The starting design is a 121-residue nanobody modelled against an ATPase from Gammaproteobacteria, or possibly one domain of it. Nothing here is measured in a lab: both the structures and the effect of each change come from computational prediction.

Target: MRLIFMGSNTLAEGFALLGFETFPNATLETVENVLSELLKKQSKALVFLEDSLTTGSAFLQARSEATGIIITEIPALNKPDSYKPSVEELVEKVLGSAVL

Starting nanobody: QVQLVESGGGSVQAGGSLRLSCAASGVLSGVKYLGWFRQAPGKQREFVAAILVATGDTYYADSVKGRFTITRDNAKNTMYLQMDSLKPEDTAVYYCNAYKKISGIHSRDYWGQGTQVTVSS

Predicted starting complex, target first:
Amino acid sequence: MRLIFMGSNTLAEGFALLGFETFPNATLETVENVLSELLKKQSKALVFLEDSLTTGSAFLQARSEATGIIITEIPALNKPDSYKPSVEELVEKVLGSAVL
Amino acid sequence: QVQLVESGGGSVQAGGSLRLSCAASGVLSGVKYLGWFRQAPGKQREFVAAILVATGDTYYADSVKGRFTITRDNAKNTMYLQMDSLKPEDTAVYYCNAYKKISGIHSRDYWGQGTQVTVSS
């Protein structure tokens, strides 16, 4: 199962510390390419996306049932330097104790 | 809560046309996408078309581009799928879908009951 983050450089640093594969400063094209590859290969993945990146055909297709791709949208956060605890909390909220 | 009611399904010959309707009601604030998915027998549900509510931008699966058109009547909260040049492989149950942001990291899909579309050779 792949662990993926696509979004801003600041959030990407926190996700990288948790062992995620990260795409810092991702664009809509980045998201389309990554999700399309996951769909084509029928890969299982947990994907965290910043809200501005949640558009496009691959995103909509990945939201179909039974794809094995779990997508969590992250709002643009205007927060100070406590980034690492925030990212860890976001992951726990999505996965619960079943993964962590 | 979002409620979705589909209509307009039926049987048609290959090359024919159908128009599906979806009436949306309930708490529609936070709905990001309105769209259509379909599920053929023995297959997974697949994306067909969607409208991004904020901009009106439309998105289509490659298999339907140029043949299907999604539109929305904002005043009636009703969405339409015009299906032209229908092929037997378009035979499926078509579901209206609303993708809604609930809070922060939470979102939810709402589904209609489904409407059968059958395309004969």

Numbering runs sequentially along each chain, with no antibody scheme. The nanobody's Y33, F47, A50 and Y59 gather around L60 on a target helix, while its K32 hydrogen-bonds to T54 in a nearby target loop. CDR3 covers a charged patch, where K101 forms salt bridges with target D51 and E73, and D109 with target R63. Each candidate is built on, and compared with, the best design so far, called the reference.

## Candidate 1: position 99

Y99→N replaces a CDR3 tyrosine that packs against target F59, R63 and E73 and hydrogen-bonds to E73. The change is predicted to destabilize the complex. No reliable pose emerges, so there are no new contacts to read. Asparagine can hydrogen-bond, but it probably lacks the reach and flat surface of the ring.

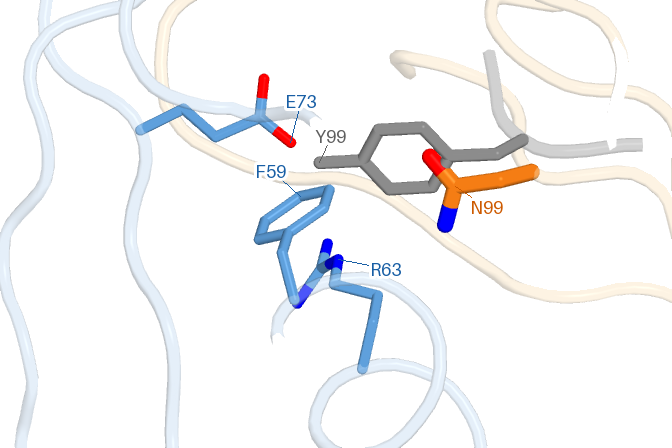
Y99→N beside target F59, R63 and E73, with the old side chain gray, the new one orange and target residues blue. Here and below, any dashes link polar atoms that lie close in one sampled model; the text goes by what most predictions agree on, which may be fewer bonds.

## Candidate 2: position 99

Y99→T puts a small, branched side chain in place of the same ring, which lies against target F59, R63 and E73. This candidate comes out behind in the prediction, again without a trustworthy pose. Threonine keeps a hydroxyl, but presumably holds it too near the backbone to reach E73.

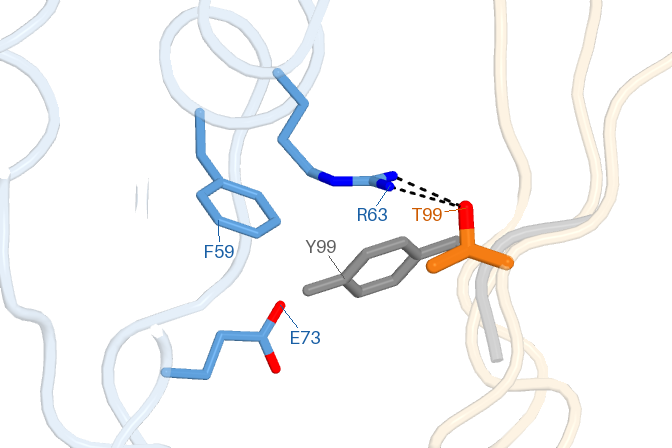
Y99→T with target F59, R63 and E73.

## Candidate 3: position 104

G104→R adds a long, positive side chain where a CDR3 glycine only grazes target E73 and P75. The prediction is essentially unchanged, and the reference stays. The arginine packs against P75, but binder K101 stops packing on E73 and binder I105 leaves target T72 and L90. The gain and the losses may simply cancel.

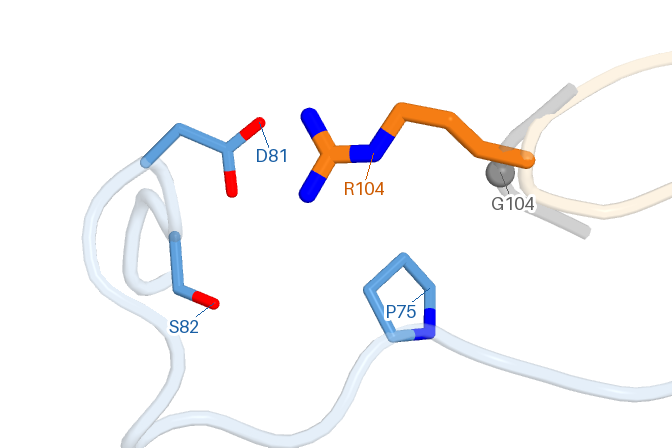
G104→R near target P75, D81 and S82.

## Candidate 4: position 50

A50→I enlarges a CDR2 alanine that rests on target L60. The model puts this candidate behind and cannot place it with confidence. Isoleucine suits leucine chemically, but binder Y33, F47 and Y59 already surround L60, so there is probably little room for more bulk.

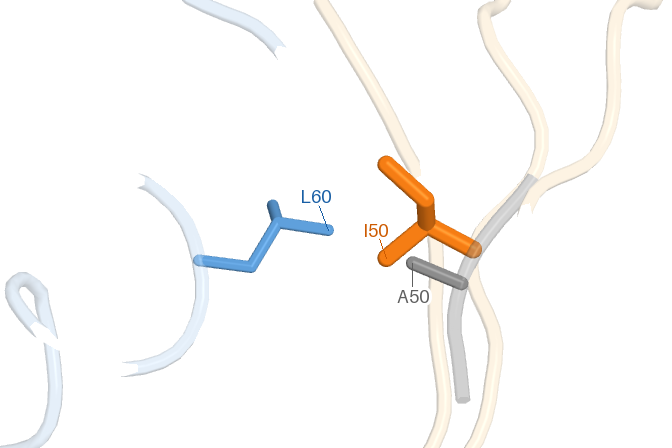
A50→I next to target L60.

## Candidate 5: position 101

K101→L removes the CDR3 charge that pairs with target D51 and E73, where the lysine also packs against E73. It is predicted to destabilize the complex, and the pose is too uncertain to interpret. Leucine offers hydrocarbon but nothing to satisfy the carboxylates, which suggests that the charge matters here.

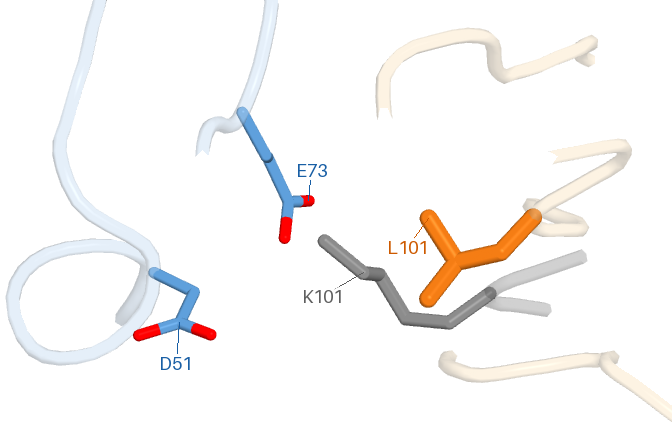
K101→L with target D51 and E73.

## Candidate 6: positions 33 and 99

Y33→H + Y99→H swaps two tyrosines for smaller rings. In CDR1, Y33 hydrogen-bonds to the target T54 backbone and packs on F59 and L60, while Y99 lies against target F59, R63 and E73. The pair comes out ahead in the prediction and becomes the reference.

H33 keeps the F59 and L60 packing and hydrogen-bonds to target T55. H99 packs against R63 and E73 and hydrogen-bonds to both. Binder K32 also gains a salt bridge with target D51, and binder Y59 a hydrogen bond to T55. Compact polar rings may let the surfaces settle together better, though neither change can be credited alone.

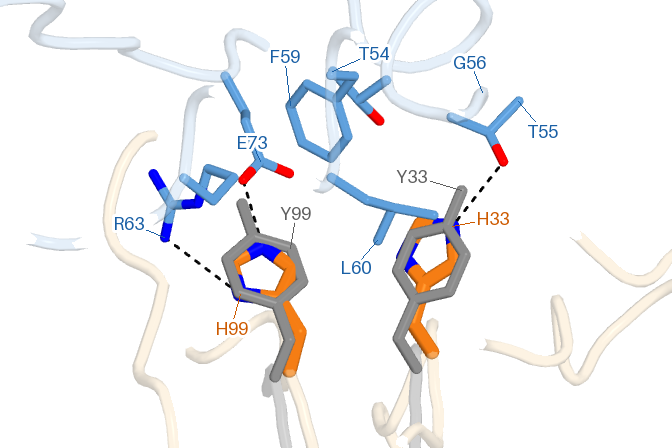
Y33→H + Y99→H among target T54, T55, G56, F59, L60, R63 and E73.

## Candidate 7: positions 32 and 101

K32→N + K101→Y replaces both lysines at the acidic patch. K32 engages target D51 and T54, and K101 bridges target D51 and E73. The prediction falls far behind, with no dependable pose. Both replacements are neutral, so lost charge pairing is the likely cause, although the share of each is unknown.

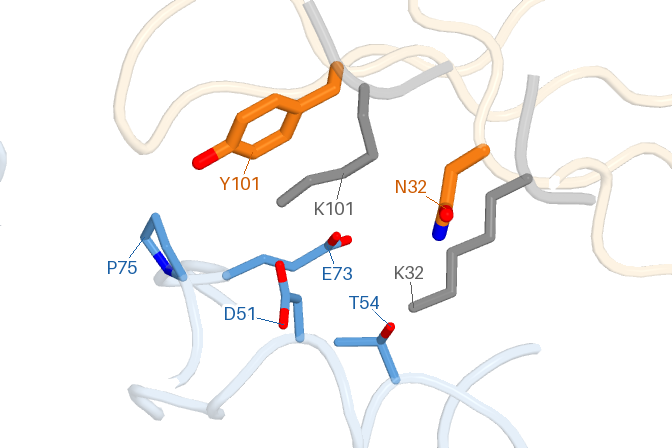
K32→N + K101→Y with target D51, T54, E73 and P75.

## Candidate 8: position 107

S107→T adds a methyl group to a CDR3 serine that, in this reference, only brushes target E73. The change is predicted to stabilize the complex and is carried forward. T107 packs against E73, although binder K101 loses its salt bridge to that residue. The methyl plausibly fills a small gap, and branching may steady the loop.

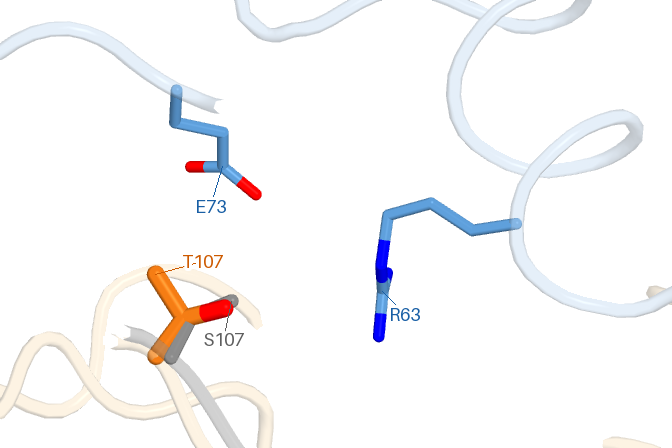
S107→T beside target R63 and E73.

## Candidate 9: position 99

H99→W enlarges the ring that packs on and hydrogen-bonds to target R63 and E73. This is predicted to destabilize the complex severely. Tryptophan packs against target T54, F59 and R63 but makes none of the histidine's hydrogen bonds, and binder K32 shifts its salt bridge from target D51 to E73. Taken with asparagine and threonine, this suggests the site needs a single ring able to hydrogen-bond to E73.

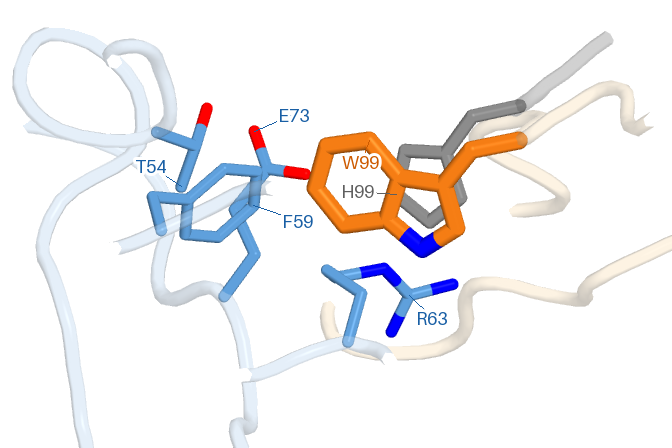
H99→W with target T54, F59, R63 and E73.

## Candidate 10: positions 59 and 109

In Y59→I + D109→Q, the CDR2 tyrosine being replaced hydrogen-bonds to target T55 and packs on T55, G56 and L60, and the CDR3 aspartate forms a salt bridge with target R63. The candidate comes out behind in the prediction. I59 keeps the packing and adds target S57, but loses the hydrogen bond. Q109 still touches and hydrogen-bonds to R63, without the charge. Either polar loss could be responsible.

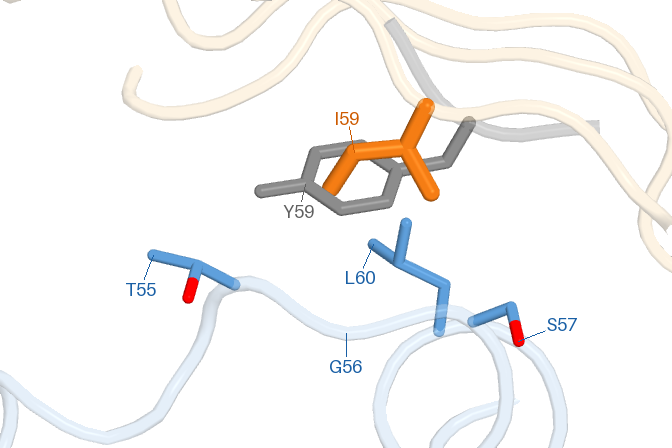
Y59→I against target T55, G56, S57 and L60.

## Candidate 11: position 97

N97→Y lengthens a residue at the base of CDR3 that hardly reaches target R63. The model favors it, and it becomes the reference. Y97 packs on R63 and hydrogen-bonds to it, taking over from binder H99, which now packs on target F59. Binder K101 also regains its salt bridge with target E73. Tyrosine probably suits arginine because it offers both a flat face and a hydrogen-bonding hydroxyl.

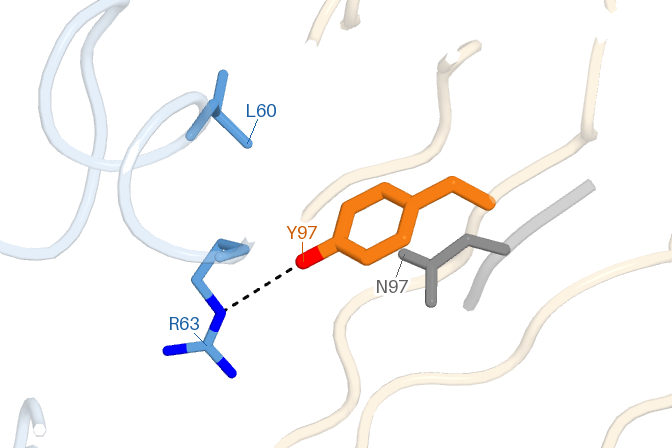
N97→Y near target L60 and R63.

## Candidate 12: positions 52 and 97

L52→K + Y97→N alters a CDR2 leucine at the fringe of target T55 and removes the tyrosine that holds target R63. Together they are predicted to destabilize the complex. K52 and N97 make only marginal contact, binder H99 returns from target F59 to R63, and binder K101 loses its salt bridge with target D51. Undoing the previous gain is the simplest explanation, though K52 may contribute.

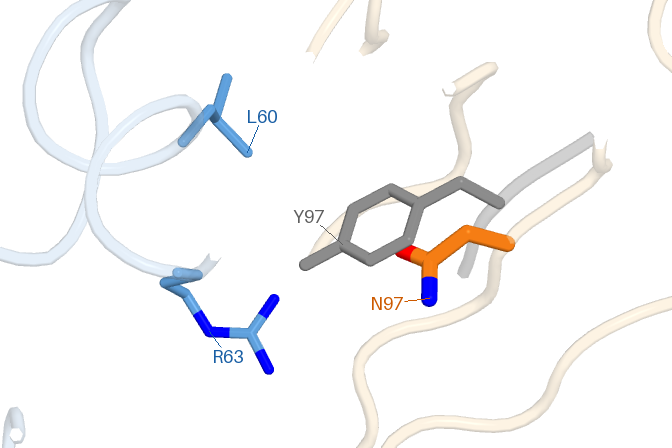
Y97→N with target L60 and R63.

## Candidate 13: positions 52 and 107

L52→W + T107→D changes the leucine that skims target T55 and the threonine packed on target E73. This pair comes out far behind in the prediction. W52 packs on T55 and D107 forms a salt bridge with target R63, but the aspartate also sits close to the negative E73, and binder Y97 loses its hydrogen bond to R63. Repulsion may outweigh the new bridge, though the tryptophan's bulk cannot be ruled out.

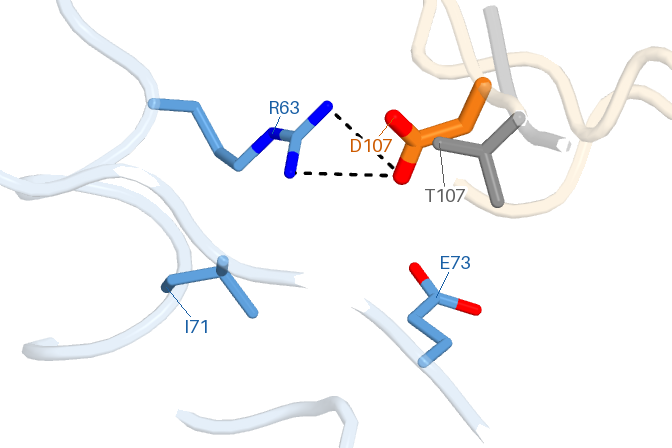
T107→D near target R63, I71 and E73.

## Candidate 14: position 59

Y59→G strips away the side chain that hydrogen-bonds to target T55 and packs on G56 and L60. The predicted destabilization is large. Glycine makes no lasting contact, and binder H33 also lets go of T55. The tyrosine therefore seems to support this whole edge of the interface, although added backbone flexibility could play a part.

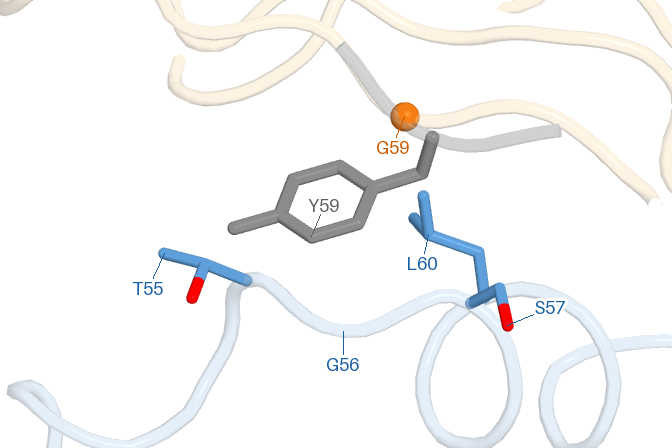
Y59→G with target T55, G56, S57 and L60.

## Candidate 15: positions 104 and 105

G104→R + I105→S reworks the tip of CDR3, where the glycine grazes target E73 and P75 and the isoleucine packs on target T72. The prediction puts this candidate behind. Neither new side chain finds more than glancing contact, and binder K32 loses its salt bridge with target D51. Since G104→R alone was neutral on an earlier reference, suspicion falls on the lost isoleucine packing.

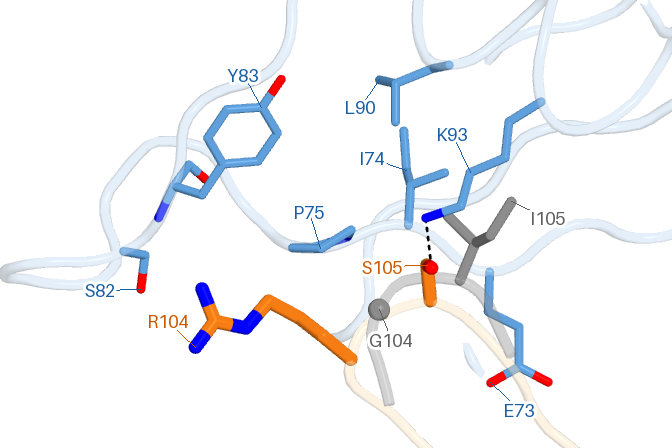
G104→R + I105→S among target E73, I74, P75, S82, Y83, L90 and K93.

## Candidate 16: positions 59 and 107

Y59→Q + T107→Q replaces the tyrosine on target T55, G56 and L60 and the threonine on target E73. The pair is predicted to destabilize the complex. Q59 keeps the T55 hydrogen bond and adds bonds to the target G56 and S57 backbone, while Q107 packs on E73 and bonds to its backbone. However, neither Q59 nor binder A50 now packs on L60. The new hydrogen bonds may not repay that lost hydrophobic contact, though the changes are not separated.

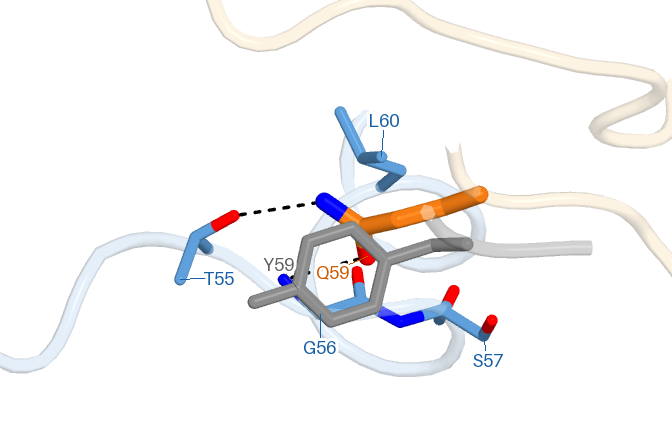
Y59→Q beside target T55, G56, S57 and L60.

## The final design

The best design overall is candidate 11, which carries Y33→H + N97→Y + Y99→H + S107→T. It comes out far ahead of the start in the prediction, with a confidently modelled interface.

Final nanobody: QVQLVESGGGSVQAGGSLRLSCAASGVLSGVKHLGWFRQAPGKQREFVAAILVATGDTYYADSVKGRFTITRDNAKNTMYLQMDSLKPEDTAVYYCYAHKKISGIHTRDYWGQGTQVTVSS

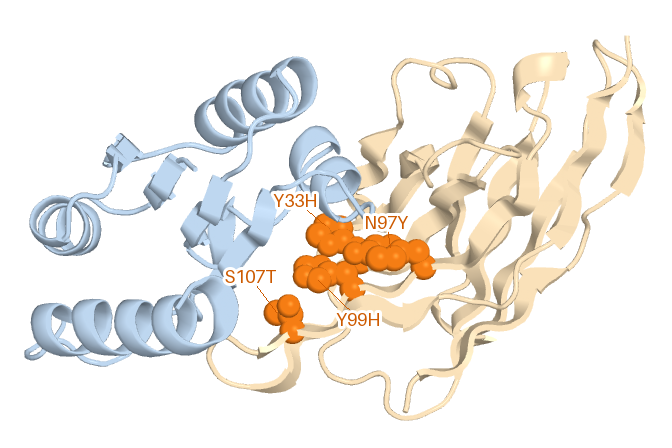
The whole final complex, with the target pale blue, the binder pale orange and the side chains that differ from the start as orange spheres.

## What this target wants

Around target F59 and L60, the predictions favor close packing by binder H33, F37, F47 and Y59, with a small residue at 50. Tyrosine suits position 59, apparently because it both covers L60 and hydrogen-bonds to target T55.

At target D51 and E73, they favor the positive charges of binder K32 and K101, with a modest hydrogen-bonding ring at 99 and a small neutral threonine at 107. Target R63 is best served by tyrosine at binder position 97, alongside the aspartate at 109. Isoleucine at 105 seems worth keeping against target T72, while position 104 tolerates arginine without benefit.

The predictions argue against neutralizing the lysines, crowding position 50, and putting either a short side chain or tryptophan at 99. More tentatively, they disfavor an acid next to target E73 and trading L60 packing for extra hydrogen bonds.